# Designing an antibody Fv against galactosyldiacylglycerol synthase

The target was galactosyldiacylglycerol synthase from the Terrabacteria group, possibly a single domain of it: MVQLFDAASGASLGSISEEQLQFMLDQLEEEAAGDQDYYVNRATLEYFAEQGADPALLELLRRALGEREEMDLRWSR

The starting Fv, numbered sequentially along each chain, was: VH: QVQLQQPGTELVNPGASLKMSCKTSGYSFSFGMMHWVKQTPGQGLEWIGAINVYDGDTSYSQKFKGKATLTTDTSSSTAYMQLSSLTSEDSAVYYCARPYYFNKDYWGQGTSVTVSS VL: QIVLTQSPSSLAVSVGEKVTLSCKSSQSLYSSKLGQNLLAWYQQKSGRSPKLLLHWASTRASGVPDRFTGSGSGTDFTLTISSVKAEDLAVYYCQQYLNKIYTFGGGTKLEIK

A model of the two together, with the target as the first chain:
């Protein structure tokens, strides 16, 4: 199990599987040496849906984003 | 180990339909996308369409609307493509592909379809 | 439908040479909302399935050697092989995945002298 957090607030967003985490990593570009925070916005979630994301992961992320346009994610094992 | 297994060859008559399989193993076939690609010998790759395994939502290249039909059977971990009203122009190798799984893609070895009278 | 035009259609080079392959799109592949170009490059060796080399125009897939680099933005993209090896004999395709309707370019055949 992997714990997912809102990087700005530190709030727990819930737990996800290693496969769900890897899906996000595969879909997000990581060009910088940084592997701290992963930026997502409404369009990112739509893109995840188009790429066949796990519905449970999508629901968790949509709920976490709520009414906001964007957020930064962080995880720990 | 992730594998996409396709039949090697299919010989079919003009005017018939063909439903070919892409059996997956090595991962859970409960969500994700499955893509289908055509390659005529000596020619390039043509994208046919894709299907969302979870909800069955499909998208097709305009050229293949009405020609190809994509389905899945999660209980057998198998994706299918049906080609209708076959002609000699449908003779090609057809690939299934699973994109972007653990930072790479996976392809079947292709089904070689020959349409002859 | 977005059309991808690749050039040259074929070329032959010696081992160790630098190769630059072009892919031009009929529409911009840049997504301002994602901040990314939705273009991939594939390699296909004779008798084998295609293999993903790059996605997001410039991000290497797992196991792809450093000599393969991608660049460009919007409508003009390039794949560069900095020092060609004999094993790079293949056809190279670009592919766009903007929106739900994907397309491939016509391919560039790379031969080794």
């Amino acid at each position: 199990m992997v714990q997912l957090f809102d990087a700005a607030s530190g709030a727990s967003l819930g737990s996800i599987s290693e496969e769900q985490l890897q899906f996000m990593l595969d879909q997000l570009e990581e060009e910088a040496a940084g592997d701290q925070d992963y930026y997502v916005n409404r369009a990112t979630l739509e893109y995840f849906a188009e790429q066949g994301a796990d519905p449970a992961l999508l629901e968790l992320l949509r709920r976490a984003l709520g009414e906001r346009e964007e957020m930064d994610l962080r995880w720990s094992r | 180990q992730v594998q996409l297994q396709q039949p090697g060859t299919e010989l079919v008559n003009p005017g018939a339909s063909l439903k070919m399989s892409c059996k997956t193993s090595g991962y859970s076939f409960s969500f994700g996308m499955m893509h289908w690609v055509k390659q005529t010998p000596g020619q390039g790759l043509e994208w046919i369409g894709a299907i969302n395994v979870y909800d069955g939502d499909t998208s097709y290249s305009q050229k293949f609307k009405g020609k190809a039909t994509l389905t899945t059977d999660t209980s057998s971990s198998t994706a299918y493509m049906q080609l209708s009203s076959l002609t000699s122009e449908d003779s090609a190798v057809y690939y299934c592909a699973r994109p972007y799984y653990f930072n790479k893609d996976y392809w079947g070895q292709g089904t070689s379809v020959t349409v002859s009278s | 439908q977005i059309v991808l035009t690749q050039s040259p259609s074929s070329l032959a080079v010696s081992v160790g040479e630098k190769v630059t392959l072009s892919c031009k799109s009929s529409q911009s592949l840049y997504s301002s909302k994602l901040g990314q170009n939705l273009l991939a490059w594939y390699q296909q060796k004779s008798g084998r399935s295609p293999k993903l080399l790059l996605h997001w125009a410039s991000t290497r897939a797992s196991g792809v050697p450093d000599r393969f680099t991608g660049s460009g933005s919007g409508t003009d993209f390039t794949l560069t092989i900095s020092s060609v090896k004999a094993e790079d004999l293949a056809v190279y395709y670009c592919q766009q995945y903007l929106n739900k309707i994907y397309t491939f370019g016509g391919g560039t055949k790379l031969e080794i002298k």

All structures and effects on binding here are a prediction model's presumably reasonable guesses, and none was measured.

## Heavy CDR3 and the surrounding loops

The first trial made heavy p.Phe102Asn in CDR3, and predicted affinity rose over that of the starting design. Phenylalanine had rested against the target's Glu19 and Gln22, with a backbone hydrogen bond to Asp26. Asparagine kept that bond and the Gln22 contact but let go of Glu19.

Elsewhere, heavy Phe31 reached the target's Phe23, while heavy Tyr101 lost Glu19 and light Lys100 lost Glu50. Perhaps a smaller residue let the loops settle better against this polar stretch of helix. The variant became the running best.

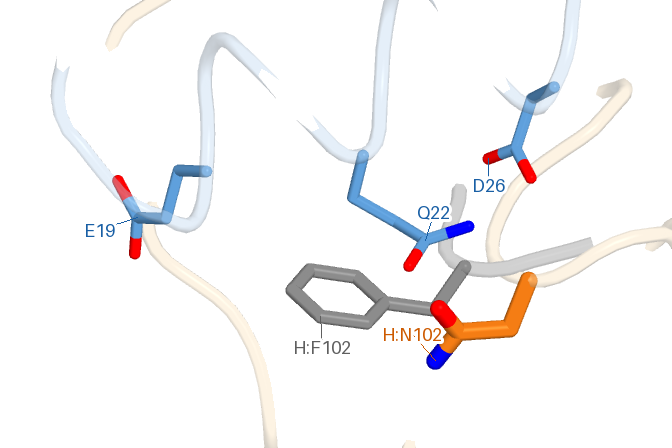
Heavy p.Phe102Asn beside the target's Glu19, Gln22 and Asp26, with the old side chain in gray, the new one in orange and target residues in blue. These views use one predicted model apiece and draw its polar contacts as dashes; a bond that most other predictions lack is treated as absent in the text.

Next came heavy p.Phe31Leu / light p.Leu34Tyr, one mutation in each CDR1, and the predicted effect was strongly negative. Heavy Phe31 had spread across the target's Glu19, Phe23, Ala53 and Asp54, while light Leu34 had sat against Ala43 and Tyr47. The model could not place the variant with confidence. Shrinking the first side chain or enlarging the second could each have spoiled the fit, and both mutations were dropped.

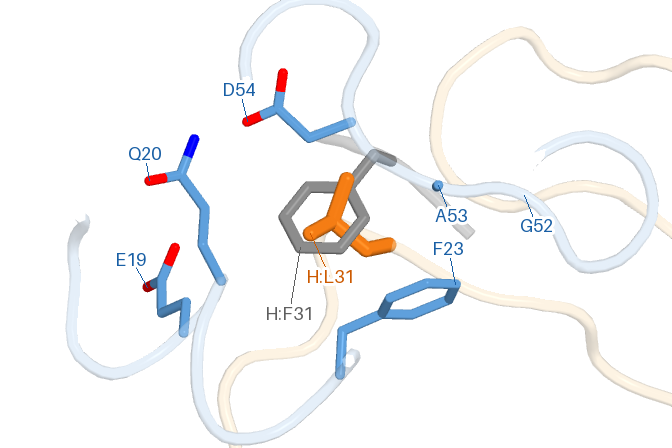
Heavy p.Phe31Leu with the target's Glu19, Phe23, Ala53 and Asp54.

With light p.Tyr102Arg, in CDR3, the Fv was less likely to bind, by the model. Both tyrosine and arginine hydrogen-bonded to the target's Gln51, so the contacts did not explain the decline. A rigid, neutral ring may simply hold that bond at less cost than a flexible, charged chain. Tyrosine stayed.

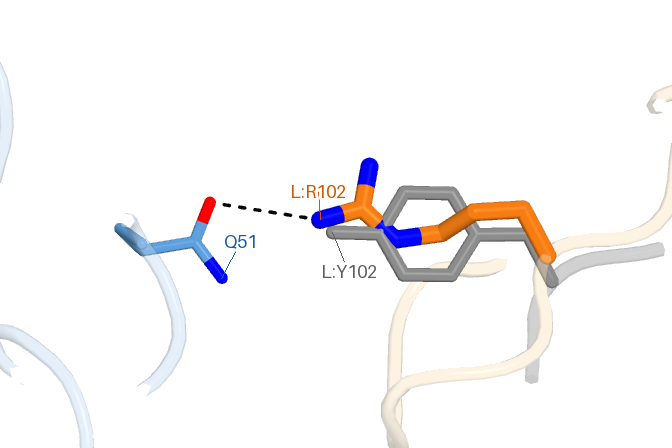
Light p.Tyr102Arg next to the target's Gln51.

Light p.Leu34Phe was predicted to destabilize the complex severely. Leucine's fit against the target's Ala43 and Tyr47 gave way to no reliable binding arrangement at all. Both aromatic replacements had now appeared in poor variants, this one unaccompanied, which suggested that the helix surface had room for a branched aliphatic side chain but not a ring. Leucine was retained.

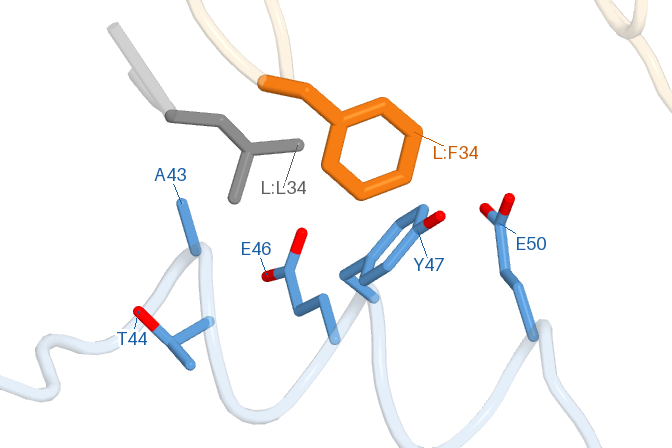
Light p.Leu34Phe among the target's Ala43, Thr44, Glu46, Tyr47 and Glu50.

## Around the target's Asp26 and Gln27

Heavy p.Tyr100Ile / p.Asn103Phe changed CDR3 at two places and was predicted to stabilize the complex. Tyrosine had only grazed the target's Asp26 and Gln27, whereas isoleucine settled against Asp26. Phenylalanine preserved asparagine's backbone hydrogen bond to Asp26 and added close contact with Leu25 and Asp26.

In the light chain, Trp56 gained a hydrogen bond to the backbone of the target's Gln27 and leaned on Tyr47, and Thr59 met Glu29. Nonpolar side chains probably covered the helix more snugly, though the credit belonged to the pair. Both entered the running best.

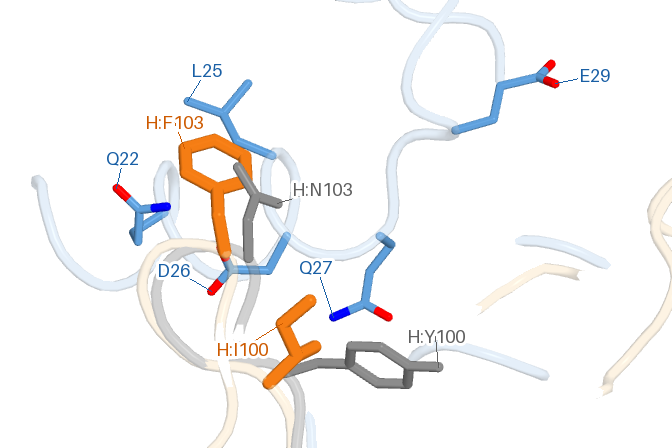
Heavy p.Tyr100Ile / p.Asn103Phe with the target's Gln22, Leu25, Asp26, Gln27 and Glu29.

Predicted affinity fell sharply with light p.Ser62Lys, in CDR2. Neither residue made a lasting contact with the target, yet light Trp56 lost its hydrogen bond to the Gln27 backbone. The effect may have been indirect, through the shape or seating of the loop. Adding positive charge to face an acidic target was not enough, and serine was kept.

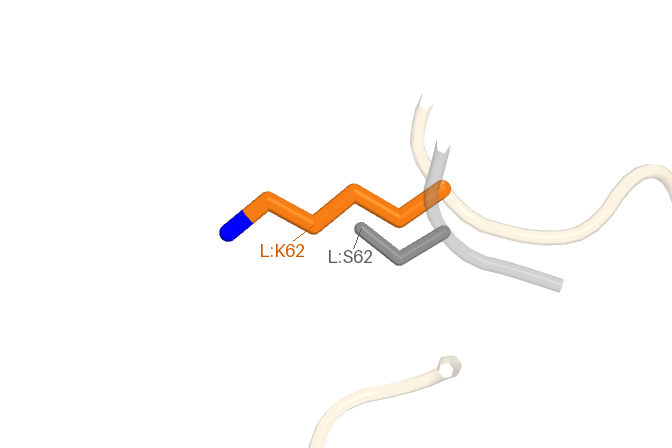
Light p.Ser62Lys, with no target residue close enough to be drawn.

For heavy p.Asn102Pro / p.Phe103Asn, predicted affinity was far lower. Both original residues had made backbone hydrogen bonds to the target's Asp26, with Asn102 also touching Gln22 and Phe103 covering Leu25. The variant had no dependable modelled position. Proline lacks a backbone NH to donate, and asparagine gave up the ring, so either change could have contributed. Neither was carried forward.

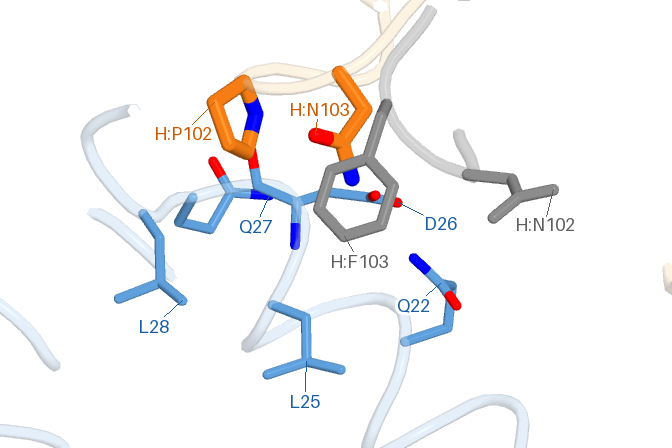
Heavy p.Asn102Pro / p.Phe103Asn, laid onto the earlier design's pose, near the target's Gln22, Leu25, Asp26 and Gln27.

## Near the target's Glu19 and Glu29

Heavy p.Ser28Asp, in CDR1, left predicted affinity essentially unchanged. Serine had hardly reached the target's Glu19, while aspartate lay against it and made a backbone hydrogen bond. Heavy Tyr101 also regained its bond and contact with Glu19, and heavy Phe103 reached Glu31. Repulsion between the neighbouring carboxylates may have cancelled these gains. The running best kept its serine.

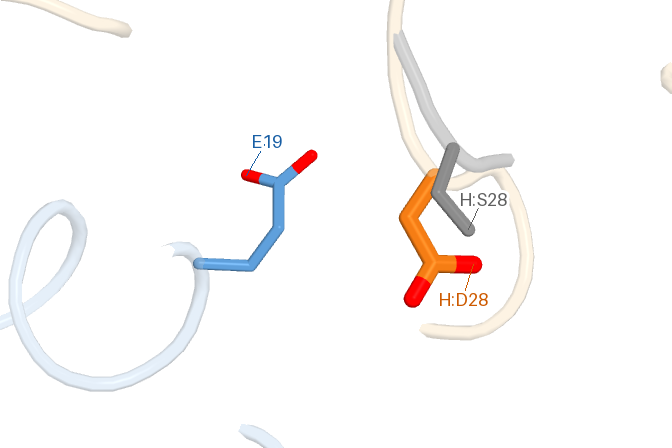
Heavy p.Ser28Asp beside the target's Glu19.

The model judged heavy p.Tyr101Pro, in CDR3, much less likely to bind. Tyrosine had merely brushed the target's Glu19 and Asp26, and proline was similarly loose near Asp26, Tyr47 and Gln51.

The losses appeared next door: heavy Asn102 gave up Gln22 and its backbone bond to Asp26, and heavy Phe103 left Leu25. New contacts from Asn102 to Asp26 and from light Trp56 to Leu28 did not compensate. Proline probably bent the loop away from its hydrogen-bonding shape, and it was discarded.

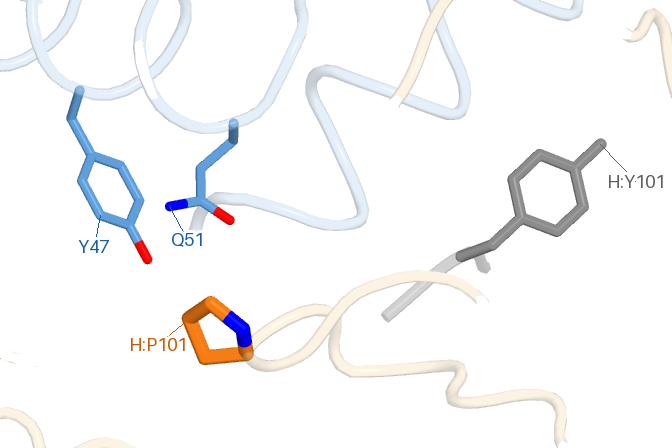
Heavy p.Tyr101Pro, with the old binder laid onto the new pose, near the target's Tyr47 and Gln51.

The predicted effect of light p.Gln36Lys, in CDR1, was positive. Glutamine had only skimmed the target's Glu29 in the running best, but lysine formed a salt bridge with it. Unlike the lysine tried at light position 62, this one found an acidic partner, which plausibly explained the gain. It joined the running best.

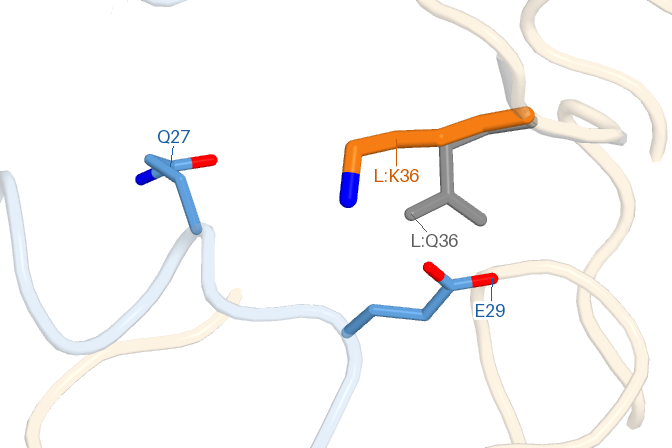
Light p.Gln36Lys with the target's Gln27 and Glu29.

## Heavy CDR2, heavy CDR3 and light CDR1

Heavy p.Asn52Arg / p.Tyr101His, in CDR2 and CDR3, sent predicted affinity steeply down. Asn52 had lightly touched the target's Ala49 and Gly52. Arginine hydrogen-bonded to the Ala49 backbone and pressed against Gly52, while histidine at 101 remained marginal near Asp26.

Meanwhile heavy Phe31 shifted to the target's Pro55, losing Glu19, Phe23 and Ala53. That displacement may have outweighed the new bond, although it could not be assigned to either mutation alone. Both were set aside.

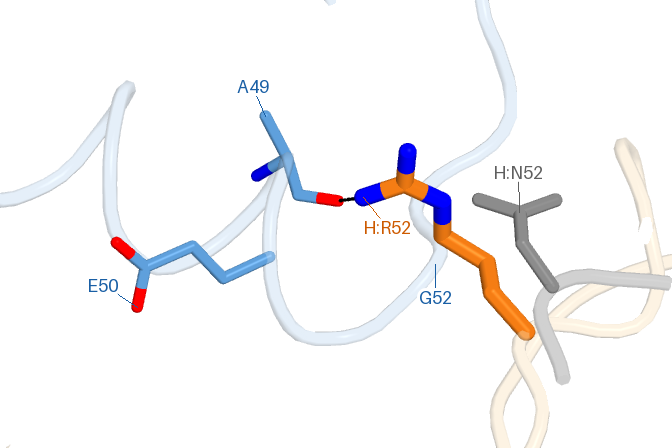
Heavy p.Asn52Arg near the target's Ala49, Glu50 and Gly52.

Heavy p.Asn102Val / p.Phe103Asn gave a lower predicted affinity. Valine matched asparagine's contact with the target's Gln22, and both positions kept their backbone bonds to Asp26. Without the ring at 103, however, the side-chain contacts with Leu25 and Asp26 vanished, and light Trp56 lost its bond to Gln27. This pointed toward the value of phenylalanine without clearing valine. The running best stood.

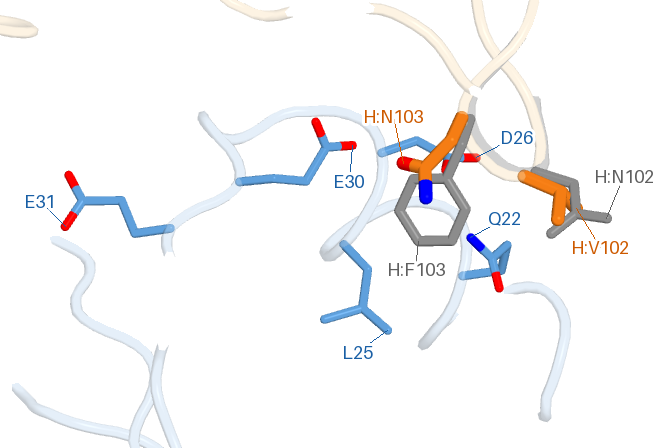
Heavy p.Asn102Val / p.Phe103Asn with the target's Gln22, Leu25, Asp26, Glu30 and Glu31.

A large predicted destabilization followed heavy p.Asn52Glu. Glutamate pushed against the target's Gly52, which asparagine had only grazed, and light Thr59 lost contact with Glu30. The target's nearby Glu50 may have repelled it, but the arginine variant had also fared badly, so excess length was an explanation that fitted both. Asparagine remained.

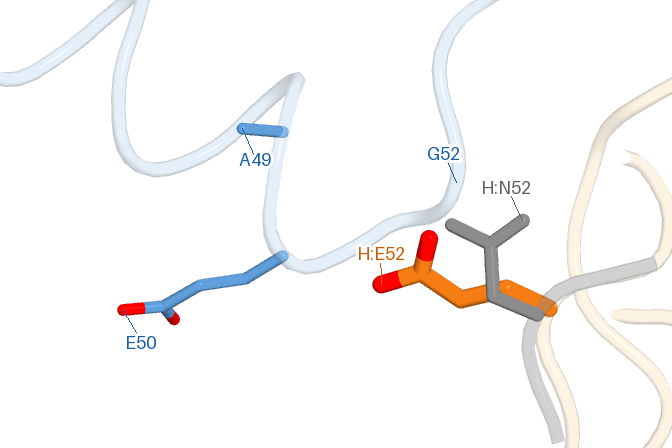
Heavy p.Asn52Glu near the target's Ala49, Glu50 and Gly52.

Heavy p.Tyr101Asn / p.Asn102Pro made binding far less likely, by the model. Tyr101 had been peripheral, but Asn102 had supplied the contact with the target's Gln22 and a backbone bond to Asp26. No trustworthy complex emerged. This repeated the earlier result with proline at 102, consistent with a need for its backbone NH, though again a second mutation was present. The pair was dropped.

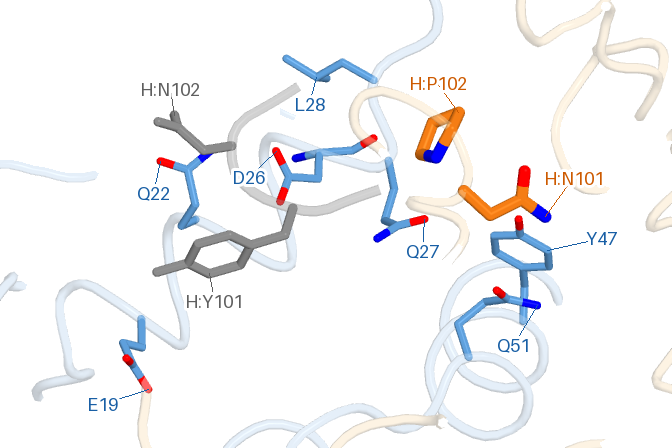
Heavy p.Tyr101Asn / p.Asn102Pro, laid onto the earlier design's pose, near the target's Glu19, Gln22, Asp26 and Gln27.

With heavy p.Asn102Leu / light p.Leu38Pro, predicted affinity was higher. Leucine preserved the contact with the target's Gln22 and the backbone bond to Asp26. In light CDR1, proline gave up Leu38's contact with Tyr47 and made no stable replacement.

Heavy Tyr101 now lay against the target's Gln22, and heavy Phe103 extended to Glu30 and Glu31. The gain may have come from better seating of heavy CDR3, but neither mutation was tested alone. Both were carried forward.

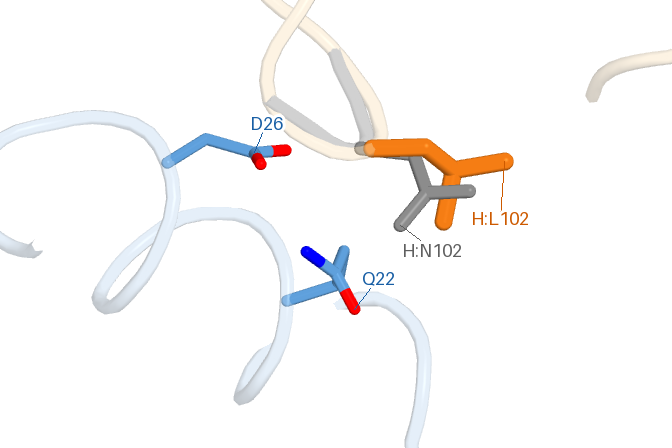
Heavy p.Asn102Leu beside the target's Gln22 and Asp26.

## The interface as a whole

That last variant was the overall best, with a confidently modelled interface and a predicted affinity far above the start. It carried heavy p.Tyr100Ile / p.Phe102Leu / p.Asn103Phe and light p.Gln36Lys / p.Leu38Pro.

Its sequence was: VH: QVQLQQPGTELVNPGASLKMSCKTSGYSFSFGMMHWVKQTPGQGLEWIGAINVYDGDTSYSQKFKGKATLTTDTSSSTAYMQLSSLTSEDSAVYYCARPIYLFKDYWGQGTSVTVSS VL: QIVLTQSPSSLAVSVGEKVTLSCKSSQSLYSSKLGKNPLAWYQQKSGRSPKLLLHWASTRASGVPDRFTGSGSGTDFTLTISSVKAEDLAVYYCQQYLNKIYTFGGGTKLEIK

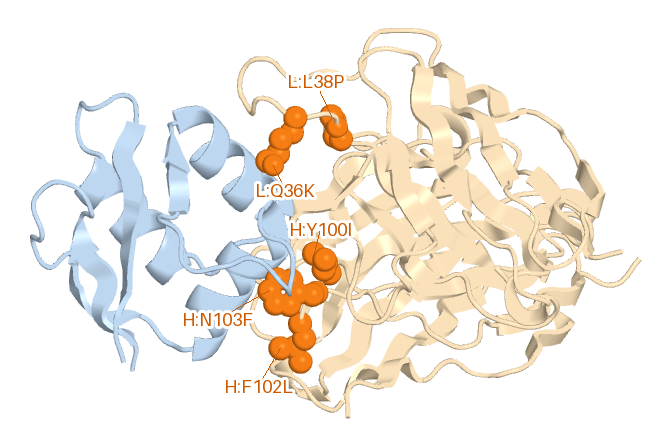
The whole final complex, with the target in pale blue, the binder in pale orange and side chains that differ from the start as orange spheres.

The predictions favored a heavy CDR3 that offered backbone hydrogen bonds from positions 102 and 103 to the target's Asp26. Around those bonds, the best combination was aliphatic residues at 100 and 102, Tyr101 against Gln22, and an aromatic ring at 103 covering Leu25 through to Glu31.

On one flank, the favored design kept heavy Phe31 over the target's Phe23, heavy Gly32 and Met33 at Gly52, heavy Tyr54 on Pro55, and neutral light Tyr102 bonded to Gln51. On the other, it kept light Lys33 at Asn41, aliphatic Leu34 against Ala43 and Tyr47, and Trp56 bonded to the Gln27 backbone. Small, polar light Ser62 ended up bonded to Glu31. Lysine was favored at light 36, although in the final model it rested against Leu28 and no longer bridged to Glu29.

The predictions argued against proline at heavy 101 or 102, long charged side chains at heavy 52, rings at light 34, lysine at light 62 and arginine at light 102. Above all, they favored mutations that left the backbone bonds to the target's Asp26 and Gln27 intact.